# Substitutions in a minibinder against a putative TetR family regulator

The target is a putative TetR family transcriptional regulator from Nocardiaceae.

Target sequence: MAAGPRARLIEHTISTVQQHGVHAAALSELLRRSNTSRNSLYQHFPSGKGELVQTAGRIVARLVYSHVSTMADALQTAPSVQQWLTDLLAFWRAPLEQSDYSAGSFMMAAALDELDPAVQSIAGQAFAEWTARLADGIVATGIERATAVSLAGFLLTTIEGTIVHSRALKSPHPFDQAVTQLTILLNLHLSQR

Starting binder sequence: MDDEEIDRLIDRFVPKFEKFLKKFFKSAYKGGGSSKKTTKKILKEYKNFIHEVLDEIDEEDDD

Co-folded model of the target and the binder:
Amino acid sequence: MAAGPRARLIEHTISTVQQHGVHAAALSELLRRSNTSRNSLYQHFPSGKGELVQTAGRIVARLVYSHVSTMADALQTAPSVQQWLTDLLAFWRAPLEQSDYSAGSFMMAAALDELDPAVQSIAGQAFAEWTARLADGIVATGIERATAVSLAGFLLTTIEGTIVHSRALKSPHPFDQAVTQLTILLNLHLSQR
Amino acid sequence: MDDEEIDRLIDRFVPKFEKFLKKFFKSAYKGGGSSKKTTKKILKEYKNFIHEVLDEIDEEDDD
Repeated sequence: MAAGPRARLIEHTISTVQQHGVHAAALSELLRRSNTSRNSLYQHFPSGKGELVQTAGRIVARLVYSHVSTMADALQTAPSVQQWLTDLLAFWRAPLEQSDYSAGSFMMAAALDELDPAVQSIAGQAFAEWTARLADGIVATGIERATAVSLAGFLLTTIEGTIVHSRALKSPHPFDQAVTQLTILLNLHLSQR
Repeated sequence: MDDEEIDRLIDRFVPKFEKFLKKFFKSAYKGGGSSKKTTKKILKEYKNFIHEVLDEIDEEDDD
């Protein structure tokens, strides 16, 4: 039937943080958007907004990890590096385009929440896990591990910057630029393995 | 619900989701698949994953 208050709170927190950031997701606004009482919030999330944002972040982090994990395994069989990068970045490009460039990265928003170290920690853990998983896929192509970790970290850093740039420009062009330049970079390392 | 319970709940749906993704890209790469076609199907499955997790959270609350 209708979703319960915990599920409604989490769902609207994911979308609000992606669109407006963590600090703009005021507790009263989250309650209003989710049609949930303050008492119900504290029953499910005794520590308040921070706990709610952390729960939302864990779900998003696992979704992204599943995509990253799949793409890491797919690198060896991809038709080209360009196609692989296009598909890797599609996780972030597609929602951005669908939202008319208003829905950004949850983890970027969480990373920028300087007032709540626990929320920042969720983002840091997610970035580290995604980097390590991508690096495994790059190592499987024969690239040395230290280089693979550096490439994976750079890929993720570039994706987050690409989202910021695309949102500001209301344009997918930064994604096209990222795919073009990352293709050159990755092919260079593959040629030297 | 604590962090461990949330993680276990989320991880219940991860294998099904990853199996779909692996099968999808394996098939798409053999056929020289399109980026736009891939993006639309993957976005739908991302939304399905979120909804499945949320539905399970509701069921755990009812227990």

Every structure and binding outcome here is a computed prediction, not a measurement.

## Round 1: Asp3→Trp and Asp7→Ala

Do Asp3→Trp and Asp7→Ala reduce binding to the target?

Yes, predicted binding falls, and the starting design remains the parent, the best design so far on which each round builds. Both aspartates sit in the binder's first helix and form salt bridges with target Arg58. The variant cannot be placed reliably on the target, but neither new side chain is charged, so lost pairing with that arginine is a likely cause.

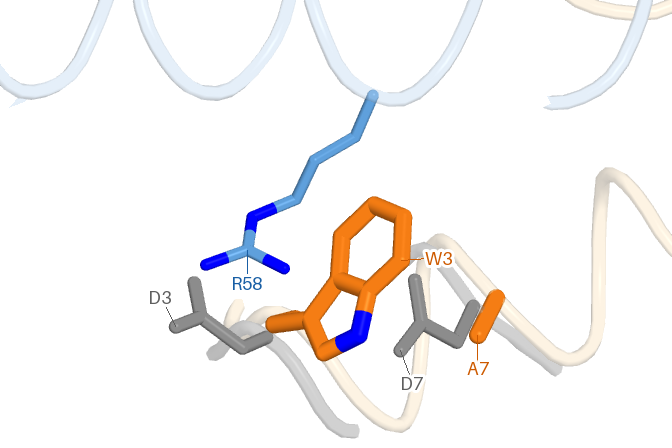
Asp3→Trp and Asp7→Ala beside target Arg58, with old side chains in gray, new ones in orange and the target residue in blue. Throughout, dashed lines are the polar contacts of just the one model drawn; the text goes by what most predictions agree on, which may be fewer bonds.

## Round 2: Glu18→Phe

How does Glu18→Phe affect the binder's recognition of the target?

Predicted recognition suffers badly, and the parent stays. Binder Glu18, in the first helix, lies against target Ser66 and hydrogen-bonds to it. Phenylalanine offers a bulky ring that cannot replace this bond, a plausible problem, although the variant's position is too uncertain to confirm it.

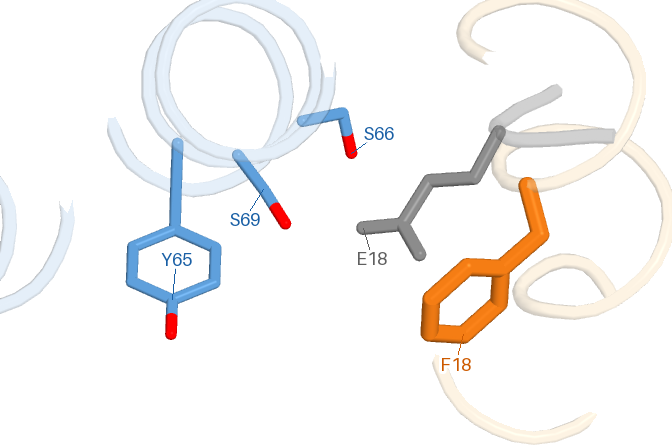
Glu18→Phe, with the variant laid onto the parent's pose, near target Tyr65, Ser66 and Ser69.

## Round 3: Ile6→Phe and Asp58→Glu

If Ile6→Phe and Asp58→Glu were made, would binding suffer?

No, it is predicted to improve, and both substitutions carry forward. In the first helix, binder Ile6 touches target Thr55, whereas Phe6 also reaches Arg58 and Ile59. In the second helix, binder Glu58 keeps the aspartate's contact with target Ala3 and its hydrogen bond to the Gly4 backbone, and now also rests against Gly4. Both larger side chains may fill the interface better, but their contributions cannot be separated.

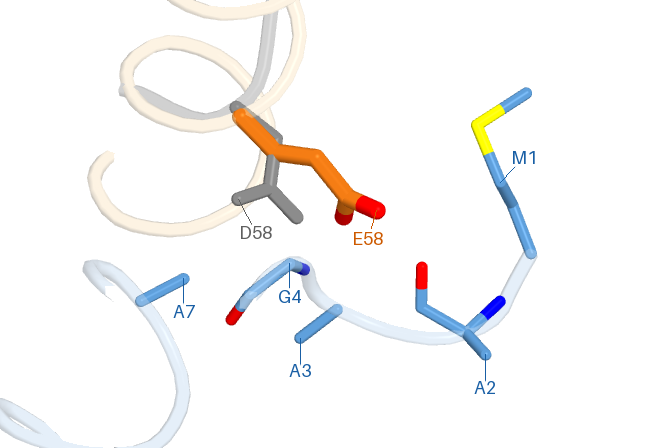
Asp58→Glu beside target Met1, Ala2, Ala3, Gly4 and Ala7.

## Round 4: Ile10→Leu, Leu21→Lys and Lys47→Met

Do Ile10→Leu, Leu21→Lys and Lys47→Met weaken binding?

Yes, modelled binding drops sharply, and none is kept. In the parent, binder Ile10 lies against target Arg58, Ile59 and Arg62, binder Leu21 touches target Thr70, and binder Lys47 hydrogen-bonds to target Gln98. No dependable arrangement emerges for the variant. A charge at the nonpolar contact of position 21 could be costly, as could methionine's inability to replace the lysine's bond.

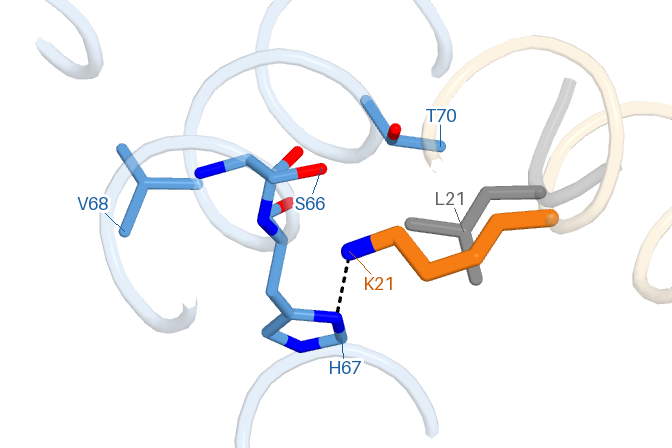
Leu21→Lys near target Ser66, His67, Val68 and Thr70.

## Round 5: Tyr29→Leu

What does Tyr29→Leu do to recognition of the target?

Predicted recognition looks essentially the same, so the parent is retained. Late in the first helix, binder Tyr29 touches target Ala78 and Pro79 and hydrogen-bonds to Asp87. Leucine lacks the hydroxyl and settles against target Pro79 and Gln83. Elsewhere, binder Glu18 and Tyr46 lose hydrogen bonds, while binder His51 gains one to target Glu11 and binder Leu21 and Phe25 extend their packing. These shifts may roughly cancel.

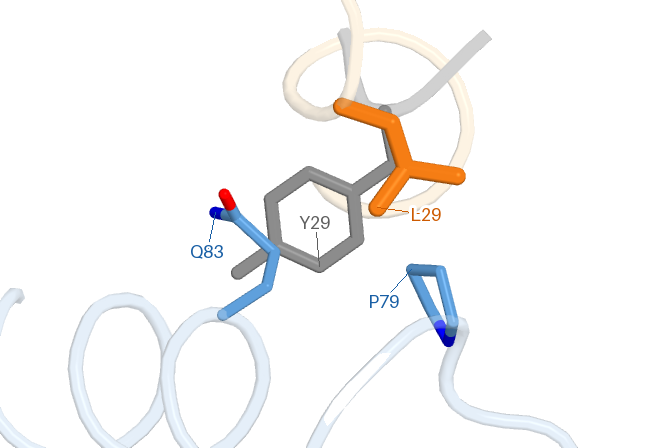
Tyr29→Leu, with the parent laid onto the new pose, beside target Pro79 and Gln83.

## Round 6: Glu18→Gln and Leu54→Phe

Would binding suffer with Glu18→Gln and Leu54→Phe?

Yes, it is expected to suffer greatly, and both are dropped. Binder Glu18 bonds to target Ser66, while binder Leu54, in the second helix, fits against target Ala7, Ile10 and Glu11. Glutamine can still hydrogen-bond but gives up the charge, and phenylalanine may crowd the leucine's site. With the variant's placement unresolved, either could be responsible.

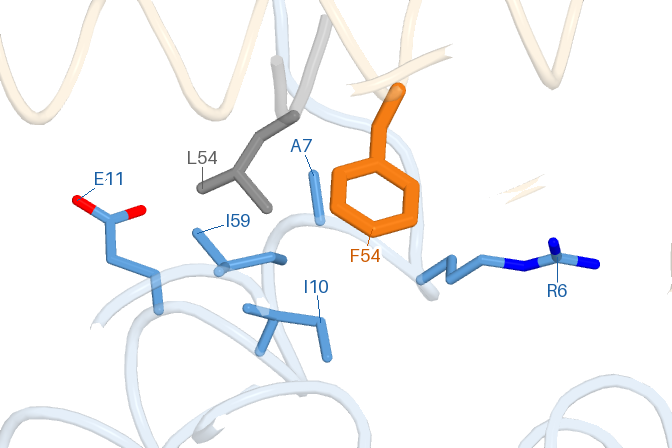
Leu54→Phe among target Arg6, Ala7, Ile10, Glu11 and Ile59.

## Round 7: Phe13→Asn and Thr39→Arg

Do Phe13→Asn and Thr39→Arg reduce binding?

No, they increase predicted binding and join the parent. Binder position 13 makes no lasting target contact with either side chain. In the second helix, binder Thr39 touches target Ala94, whereas Arg39 also reaches Ala90 and Arg93 and forms a salt bridge with Glu97.

That reach may outweigh the nearby positive charge of target Arg93 and the loss of binder Lys47's bond to target Gln98. An indirect contribution from binder Asn13 remains possible.

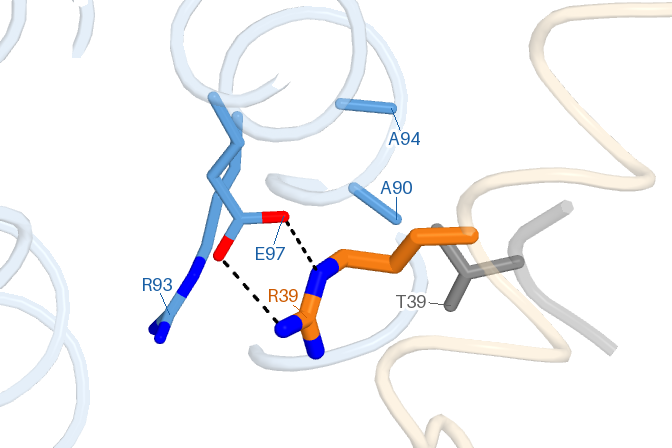
Thr39→Arg beside target Ala90, Arg93, Ala94 and Glu97.

## Round 8: Leu21→Tyr

What effect does Leu21→Tyr have on recognition?

Computed recognition is far poorer, so leucine stays. Binder Tyr21 keeps the leucine's contact with target Thr70 and adds His67, while binder Glu18 gains a hydrogen bond to target Ser69. These gains do not explain the decline. Perhaps the site accommodates a large ring with a polar tip poorly.

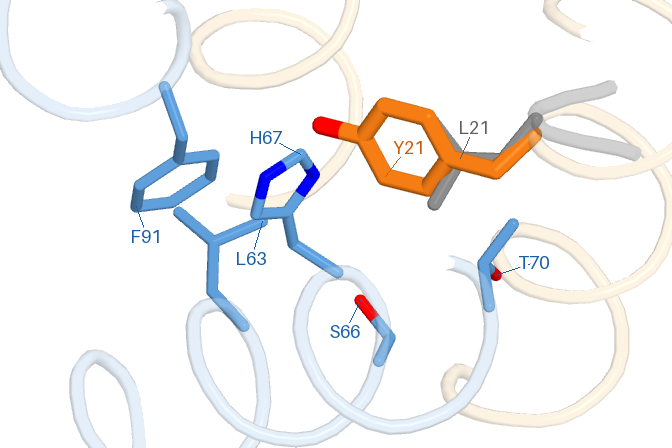
Leu21→Tyr among target Leu63, Ser66, His67, Thr70 and Phe91.

## Round 9: Val53→Ile and Asp61→Arg

If Val53→Ile and Asp61→Arg were introduced, would binding weaken?

Yes, it weakens in the prediction, and the parent stands. Both lie in the binder's second helix, where position 53 touches target Ile59 either way. Binder Asp61 forms a salt bridge with target Arg6, whereas binder Arg61 only grazes target Arg6 and His44. Replacing an opposite charge with a like one seems the likelier cause, though it is not tested alone.

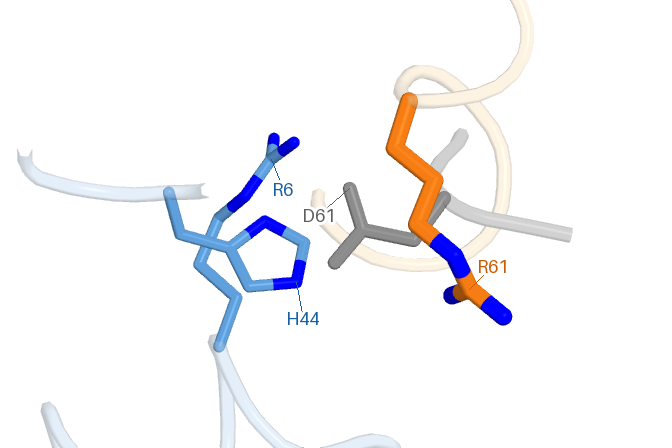
Asp61→Arg near target Arg6 and His44.

## Round 10: Leu21→Tyr, Tyr46→Phe and Ile57→Leu

Do Leu21→Tyr, Tyr46→Phe and Ile57→Leu lower binding?

Yes, predicted binding is much lower, and all are discarded. In the parent, binder Leu21 meets target Thr70, binder Tyr46 meets target Leu63 and Phe91, and binder Ile57 meets target Arg6. The variant yields no trustworthy contacts. Leu21→Tyr alone causes a large predicted loss, so this round says little about its more conservative companions.

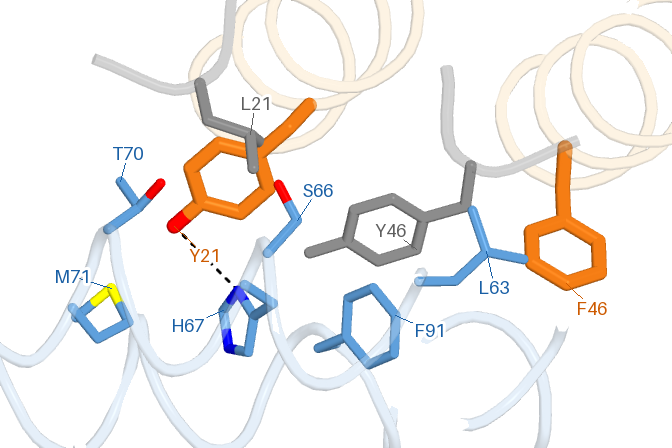
Leu21→Tyr and Tyr46→Phe near target Leu63, Ser66, His67, Thr70, Met71 and Phe91.

## Round 11: Val14→Ser and Leu21→Ser

How does recognition respond to Val14→Ser and Leu21→Ser?

It is predicted to deteriorate severely, leaving the parent unchanged. Along the first helix, binder Val14 rests on target Arg62 and binder Leu21 on target Thr70. Small, polar serines probably remove useful nonpolar packing, although the modelled complex is too uncertain to show this.

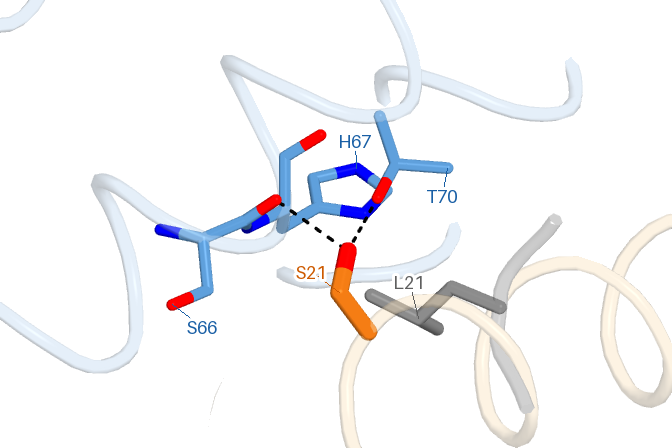
Leu21→Ser near target Ser66, His67 and Thr70.

## Round 12: Ser35→Asn

If Ser35→Asn were made, would binding suffer?

No, computed binding improves, and the substitution is kept. Position 35 lies in the loop between the binder's helices, and neither side chain consistently touches the target. Neighbouring binder Ser34 gains a backbone hydrogen bond to target Asp87, suggesting that asparagine helps indirectly by altering the loop's shape.

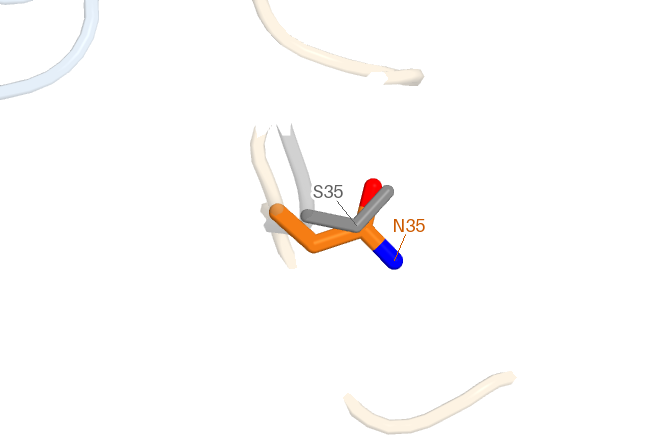
Ser35→Asn, with no target residue close enough to be drawn.

## Round 13: Ile10→Leu, Phe17→Leu and Leu43→Phe

Do Ile10→Leu, Phe17→Leu and Leu43→Phe reduce binding?

No, modelled binding increases, and all three carry forward. Binder Leu10 retains the contacts with target Arg58, Ile59 and Arg62, and nearby binder Asp7 gains a salt bridge to target Arg62. The smaller binder Leu17 keeps target Ser66 but loses Leu63.

In the second helix, binder Phe43 still touches target Ala94 and Pro95 but trades Gln98 for Phe91. An aromatic partner plausibly suits a nonpolar side chain better than glutamine does, though no single substitution can take the credit.

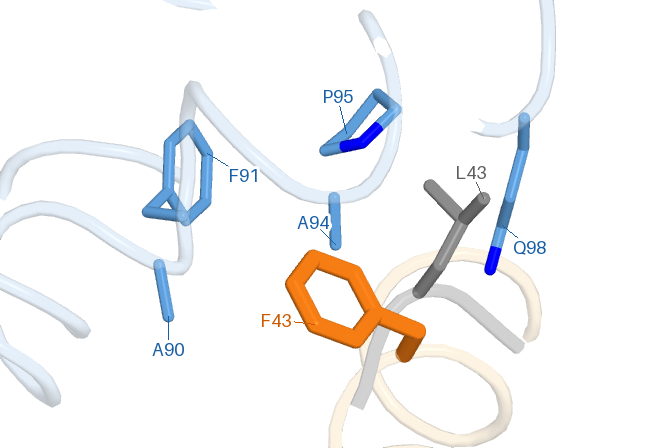
Leu43→Phe among target Ala90, Phe91, Ala94, Pro95 and Gln98.

## Round 14: Glu18→Lys, Leu21→Phe and His51→Lys

What happens to recognition with Glu18→Lys, Leu21→Phe and His51→Lys?

Predicted recognition falls steeply, and none is adopted. Binder Lys18 reverses the charge, bonds to target Ser66 through its own backbone and adds a bond to Ser69. Binder Phe21 extends beyond target Thr70 to His67 and Phe91, while binder Lys51 loses the histidine's faint contact with target Glu11.

Binder Tyr46 also loses its packing and hydrogen bond with target His67. The new ring may disturb that pairing, but the charge reversal could matter too.

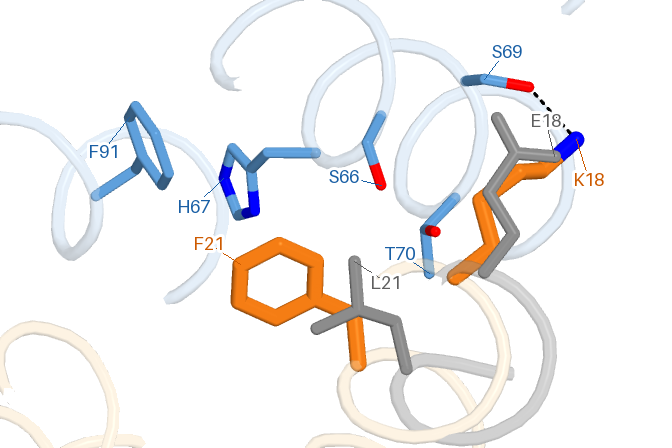
Glu18→Lys and Leu21→Phe near target Ser66, His67, Ser69, Thr70 and Phe91.

## Round 15: Leu54→Ile and Asp61→Ala

Would binding suffer if Leu54→Ile and Asp61→Ala were made?

Yes, it is expected to suffer, and the parent is kept. Binder Ile54 holds on to target Ala7 and Ile10 but loses the leucine's contact with Glu11. Binder Ala61 still touches target Arg6 but cannot form the aspartate's salt bridge. As in round 9, losing that bridge may matter, though the different branching at position 54 could contribute.

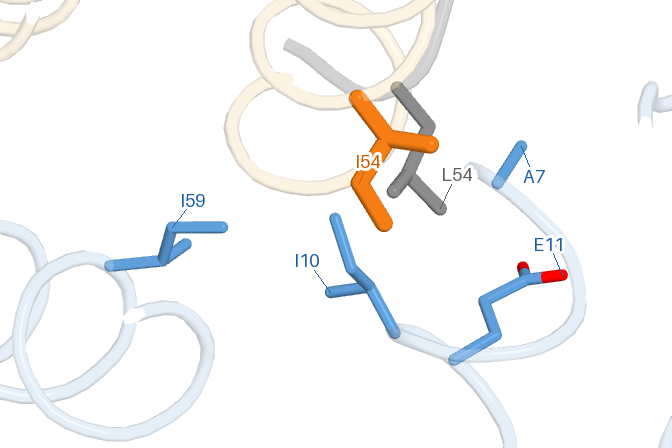
Leu54→Ile beside target Ala7, Ile10, Glu11 and Ile59.

## The final design

The best design comes from round 13 and is predicted to bind far better than the start, with a confidently modelled interface. It carries Ile6→Phe, Ile10→Leu, Phe13→Asn, Phe17→Leu, Ser35→Asn, Thr39→Arg, Leu43→Phe and Asp58→Glu.

Final binder sequence: MDDEEFDRLLDRNVPKLEKFLKKFFKSAYKGGGSNKKTRKKIFKEYKNFIHEVLDEIEEEDDD

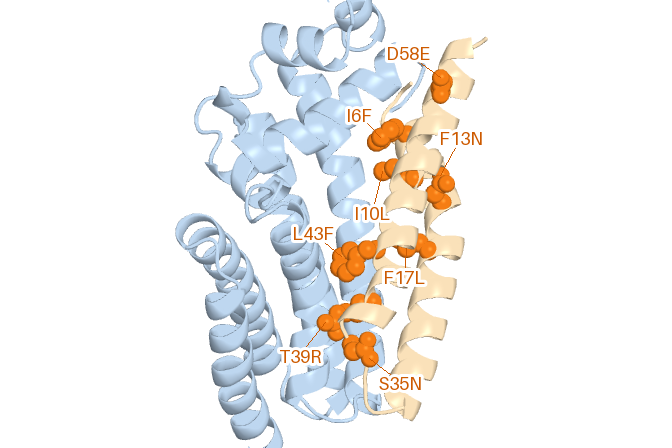
The whole final complex, with the target in pale blue, the binder in pale orange and side chains that differ from the start as orange spheres.

## What this target wants from a binder

The predictions favor acidic side chains facing the target's arginines: binder Asp3, Asp7 and Asp11 near target Arg58 and Arg62, and binder Asp61 at target Arg6. Every variant that removes any of these acids fares worse, though each carries more than one substitution.

They also favor nonpolar packing along both helices. Binder Phe6 and Leu10 cover target Ile59, binder Phe43 and Tyr46 meet target Phe91, and binder Leu54 fits beside target Ile10. The longer binder Arg39 and Glu58 each belong to a favorable pair of substitutions, and the arginine's acidic partner shifts from target Glu97 to Asp87 in the final model. Binder position 29 accepts tyrosine or leucine, and asparagine is preferred to serine at loop position 35.

The clearest things to avoid are at binder positions 18 and 21, facing target Ser66 and Thr70, where the predictions favor keeping glutamate and leucine. Glu18→Phe and Leu21→Tyr each cause a large predicted loss alone, and so does every combination tried that alters either position, even one that adds contacts.